Fitting a nanobody to an acidic site on a START-like protein

A surface that mixes acidic side chains with aromatic and greasy ones sets a binder an awkward problem. Covering the greasy parts sheds water favorably, but any carboxylate buried along the way needs a new polar partner. This is the kind of site we face on a START-like domain-containing protein from the Bacteroidota/Chlorobiota group. Every structure and every shift in binding described here is computed, and none has been checked by measurement.

The target is: MKTKFDIEYSITASPQLLYQYISTPSGLTEWFADDVNSRGEFFTFIWGDSEEKAKLVTKKSDEKVKFRWLDEDDAETEYFFELRIVLDELTKDVILLVTDFAEDDEIKDQTQLWDNQISDLKKILGSA

The starting nanobody is: QVQLQESGGGLVQAGGSLRLSCAASGTISKKEALGWYRQAPGKQREWVAGIFSSGSAYYADFVKGRFTISRDNAKNTVFLQMNSLKPEDTAVYYCNRIGPGGGSLSNPWGKGTQVTVSS

Both chains are numbered sequentially, without an antibody numbering scheme. The binder's CDR1 loop lies against target residues W31 to D34 and W47 to D49. Its framework and CDR2 meet the target helix running from D105 to Q117, and CDR3 reaches between these regions. Each mutant is built on the working design, the best so far, and its mutations are dropped unless it beats that design.

What do S29R and F52W do to the interaction? They are predicted to loosen it greatly. In CDR1, S29 hydrogen bonds to target D34, while F52 in CDR2 rests on target L113 and N116. Both replacements are bulkier, so crowding is plausible, but the mutant has no reliable modelled placement to show which is responsible.

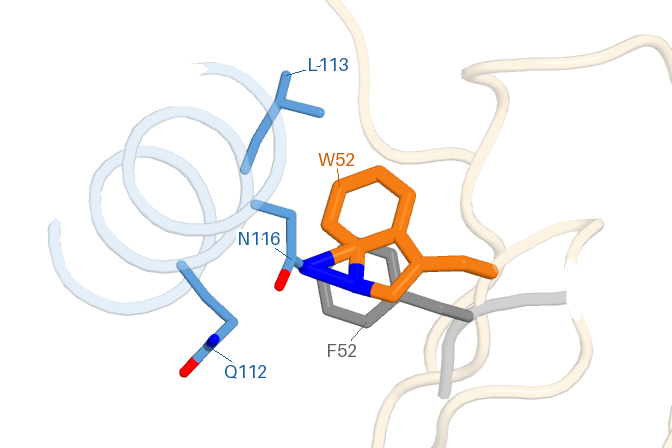
F52W beside target Q112, L113 and N116, with the old side chain in gray, the new one in orange and target residues in blue. Each close-up shows one of several predicted models, with close polar atoms joined by dashes; the text goes by what most predictions agree on, which may be fewer bonds.

Do I98R and G102S, both in CDR3, leave binding better or worse? Far better, by prediction, and this becomes the working design. I98 sets a hydrocarbon against target D109, whereas R98 forms a salt bridge with target E106 and leans on L113. Arginine suits such a spot, with a charged tip for the acid and a long stem for the leucine. S102, like the glycine, only grazes the target. The salt bridge is the tempting explanation, though neither mutation is tested alone.

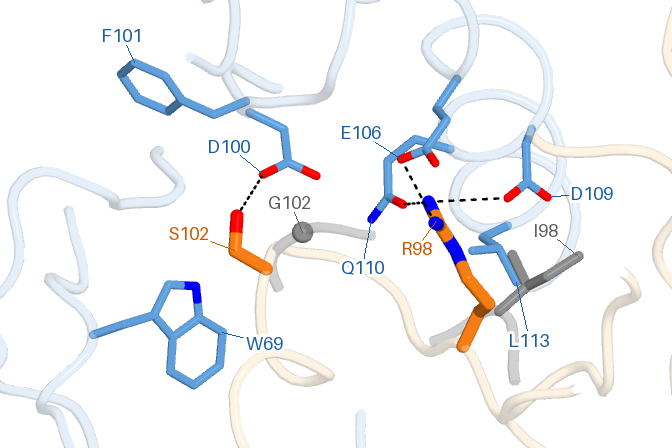
I98R and G102S among target W69, D100, F101, E106, D109, Q110 and L113.

Does S102N make a weaker binder? No, predicted binding is about equivalent. Serine and asparagine both merely brush target residues such as W69 and Q110, so there seems little to gain or lose.

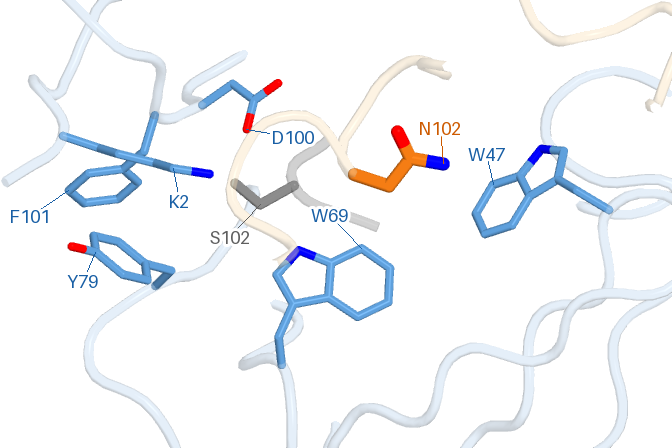
S102N near target K2, W47, W69, Y79, D100 and F101.

Do E32F and R98V cost us anything? Yes, some modelled binding is lost. In CDR1, F32 lies against target W47 just as the glutamate does. V98 touches target D109 and L113 but cannot bridge to E106. That missing charge pair is a likely cause, although the two effects are not separated.

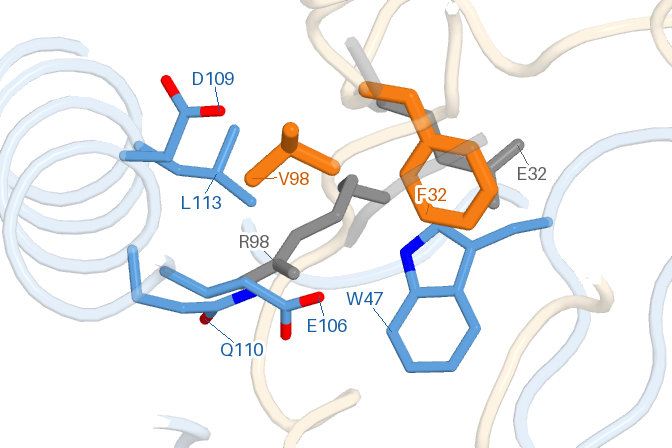
R98V and E32F with target W47, E106, D109, Q110 and L113.

Do R98G, G99P and S102D impair binding? Yes, severely in the prediction, which finds no dependable way to seat the mutant. Glycine removes the salt bridge to target E106. Proline stiffens a backbone that hydrogen bonds to target Q110, and aspartate brings negative charge near target D100. Any of these could contribute.

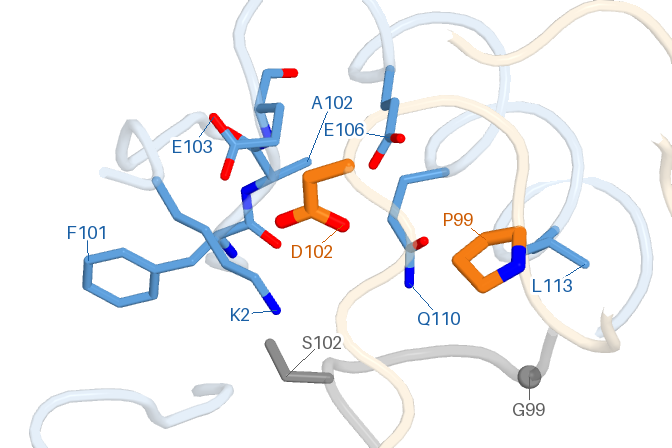
S102D and G99P, laid onto the earlier design's pose, near target K2, F101, E103, E106 and Q110.

What happens to the interaction with S29V and S104D? It is expected to loosen sharply, and the mutant's position is uncertain. Valine lacks the hydroxyl that S29 offers target D34. In CDR3, S104 sits just within reach of target E52, where an aspartate might be repelled.

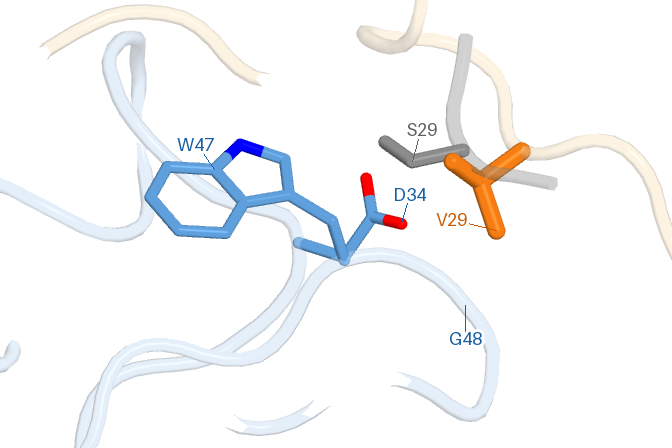
S29V beside target D34, W47 and G48.

Is binding better or worse with S102A? Neither, as it is computed to be about equal. Alanine settles against target W69 where serine makes only glancing contact, which suggests that the hydroxyl is dispensable.

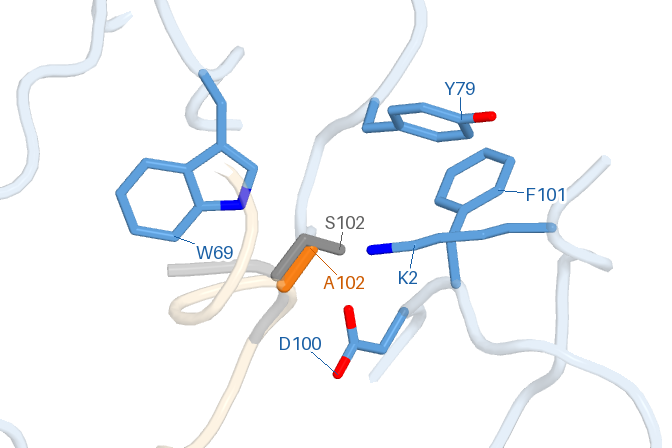
S102A near target K2, W69, Y79, D100 and F101.

Might S106H weaken the binder? Predicted binding is much the same. In the working design this CDR3 position has no lasting contact with the target, and histidine finds none either. A backbone hydrogen bond appears between binder Y59 and target K108, without evident benefit.

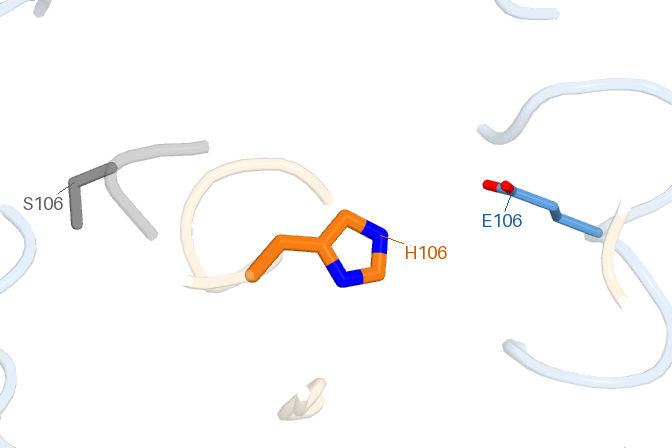
S106H near target E106, with the old binder laid onto the new pose.

Is there a price for T27I and F52Y? Yes, predicted binding falls. In CDR1, I27 keeps the threonine's backbone hydrogen bonds to target D49. Y52 stays against target L113 and N116 and adds hydrogen bonds to the backbone of Q112 and L113. The contacts do not explain the loss, a reminder that extra hydrogen bonds need not help.

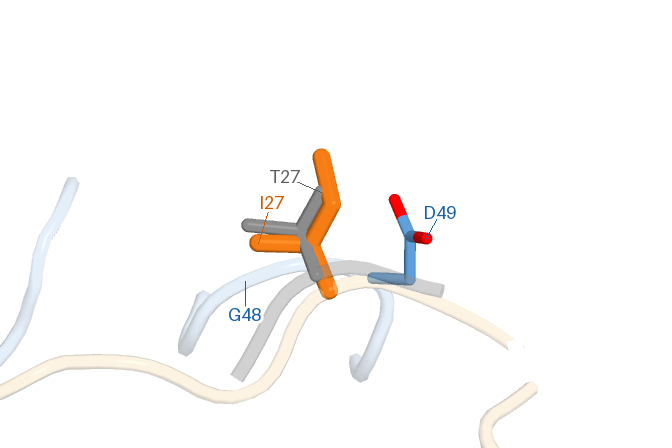
T27I beside target G48 and D49.

Does S29Y harm binding? Yes, the predicted damage is large. Tyrosine lies against target D34 and G48, giving up the serine's hydrogen bond to D34 and its contact with target W47. Nearby, binder T27 loses its hold on target G48 and D49. The ring seems to dislodge this part of CDR1, and a need for something small and polar would also fit the arginine and valine mutants.

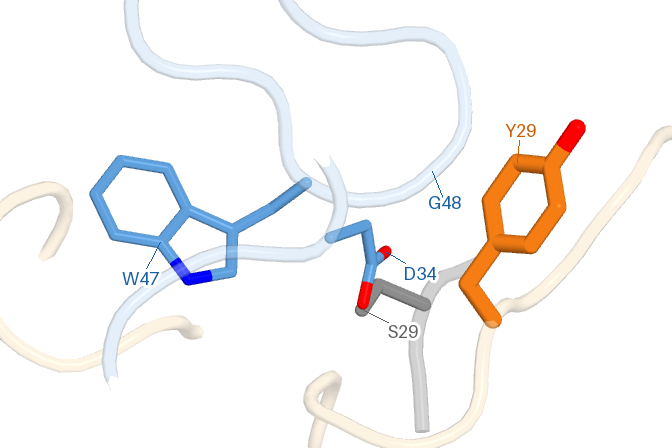
S29Y with target D34, W47 and G48.

How does A33D affect the interaction? It is predicted to loosen it. The binder's A33, in CDR1, only skims target L113. Aspartate puts a negative charge close to target D109, so repulsion is the natural inference.

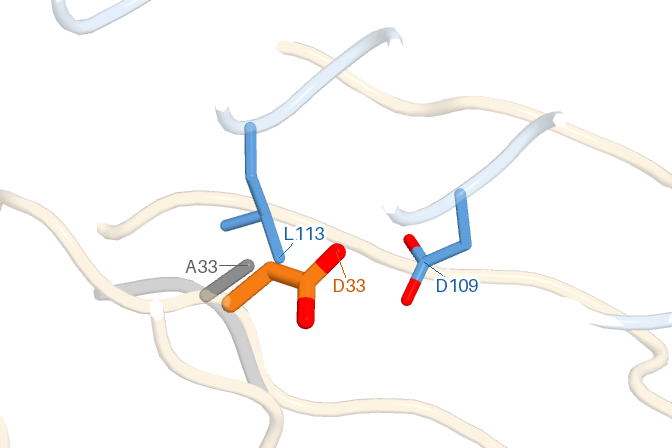
A33D beside target D109 and L113.

Do E32W, Y58R and S106K leave binding better or worse? Much worse, as modelled. W32 keeps contact with target W47 and reaches S50, while K106 finds no steady partner. In CDR2, Y58 hydrogen bonds to target D109 and rests on D109 and Q112, but R58 retains only the Q112 contact. Blame cannot be assigned, yet adding positive charge clearly guarantees nothing at an acidic site.

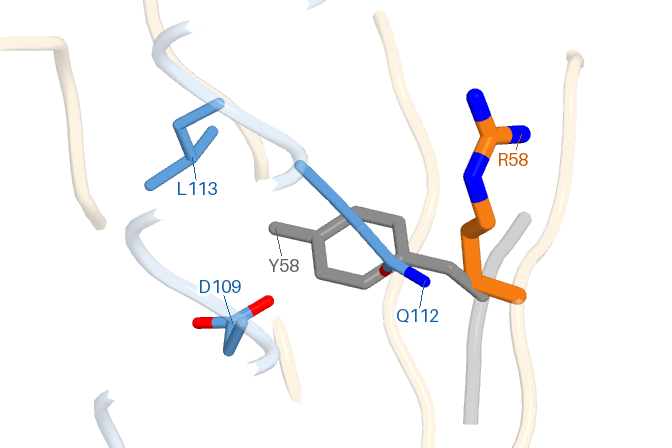
Y58R with target D109, Q112 and L113.

Does S104G make the binder weaker? It is predicted to be stronger, in fact, and becomes the working design. Serine grazes target E52, whereas glycine lies loosely near target K2, W69, Y79, D100 and F101. Next door, binder L105 gains a backbone hydrogen bond to target K2, and Y59 gains one to K108. Glycine's flexibility probably lets CDR3 settle differently, something the earlier aspartate would not offer.

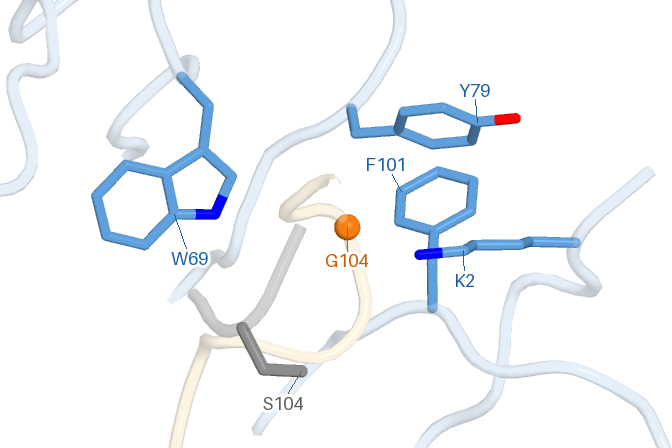
S104G near target K2, W69, Y79 and F101, with the old binder laid onto the new pose.

Do E32Y, A33L and F52L cost any binding? No, they bring a predicted gain, and all are carried forward. Y32 keeps the contact with target W47 while shedding a negative charge. L33 reaches target D109 and L113, adding hydrocarbon where aspartate added like charge. L52 covers target L113 and N116 as phenylalanine does. In the framework, binder R45 gains a salt bridge with target D105 and Y37 meets D105 and E106, although T27 loses a backbone bond to D49. The credit belongs to the set.

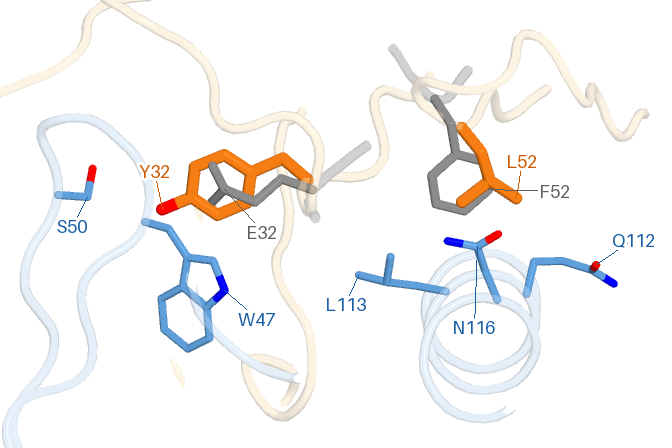
F52L and E32Y with target W47, S50, Q112, L113 and N116.

Does L52A impair binding? Yes, according to the prediction. Alanine loses target L113 and scarcely reaches N116, and binder L33 slips off target D109. Position 52 seems to need enough hydrophobic bulk to cover this stretch of helix, although the mutants carrying tryptophan or tyrosine suggest limits.

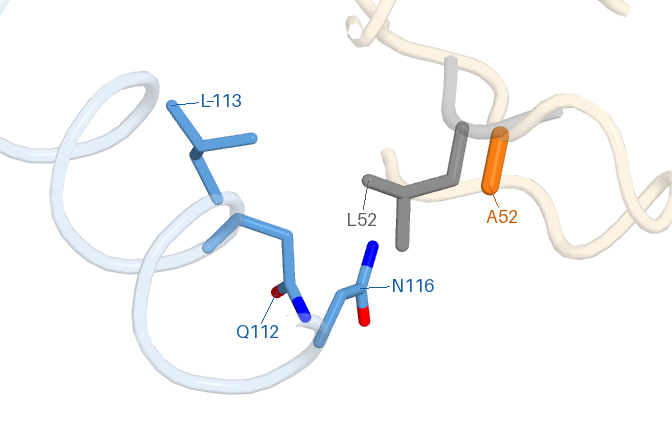
L52A beside target Q112, L113 and N116.

What does K31Q do to the interaction? It loosens it markedly in the model. In CDR1, K31 lies along target W31, F32 and A33 and forms a salt bridge with D34. Glutamine keeps the A33 contact, touches target W47 and hydrogen bonds to Q117, but gives up W31, F32 and the salt bridge. Binder L52 also loses target L113. Lysine's combination of a greasy stem and a charged end appears to anchor the loop.

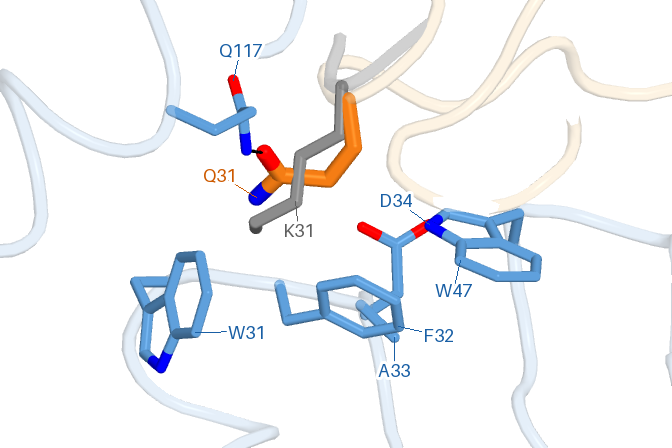
K31Q among target W31, F32, A33, D34, W47 and Q117.

Is the binder better or worse with S56T? Neither, since expected binding is about level. Neither residue makes a steady target contact from this CDR2 position, so the extra methyl group presumably goes unnoticed.

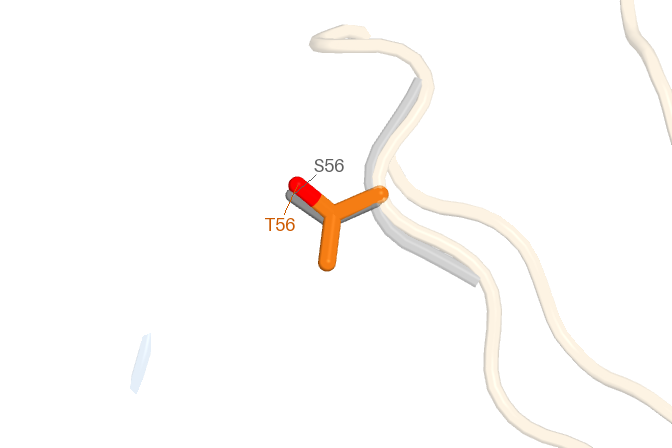
S56T, with no target residue close enough to be drawn.

The best design overall carries E32Y, A33L, F52L, I98R, G102S and S104G. It is predicted to bind far better than the starting nanobody, with a confidently modelled interface.

Its sequence is: QVQLQESGGGLVQAGGSLRLSCAASGTISKKYLLGWYRQAPGKQREWVAGILSSGSAYYADFVKGRFTISRDNAKNTVFLQMNSLKPEDTAVYYCNRRGPGSGGLSNPWGKGTQVTVSS

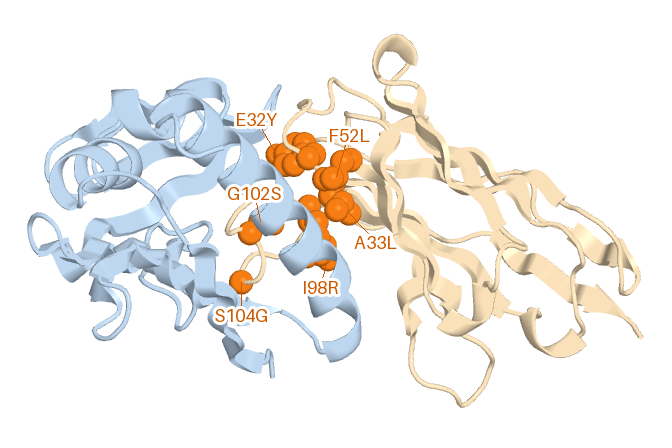
The final complex, with the target in pale blue, the binder in pale orange and side chains that differ from the start as orange spheres.

So what does this target want? The predictions favor precisely placed partners for its acids: binder S29 and K31 at target D34, with the best support from single mutations, along with R98 at E106, R45 at D105 and E106, and Y37 at D109. Around target L113 they favor moderate hydrophobic side chains, with leucine at binder positions 33 and 52. In the final model, binder Y32 and P100 lie against target W47, and Y58 against Q112. CDR3 also holds on through its backbone and does better with glycine at 104.

Binder positions 56 and 106 tolerate the single swaps tried, and 102 accepts small neutral residues. The predictions argue against bulk at 29, losing the lysine at 31, an acid at 33 and trimming 52 to alanine. Removing R98 or Y58, or putting proline or aspartate into CDR3, also looks risky, though those mutations appear only in combinations.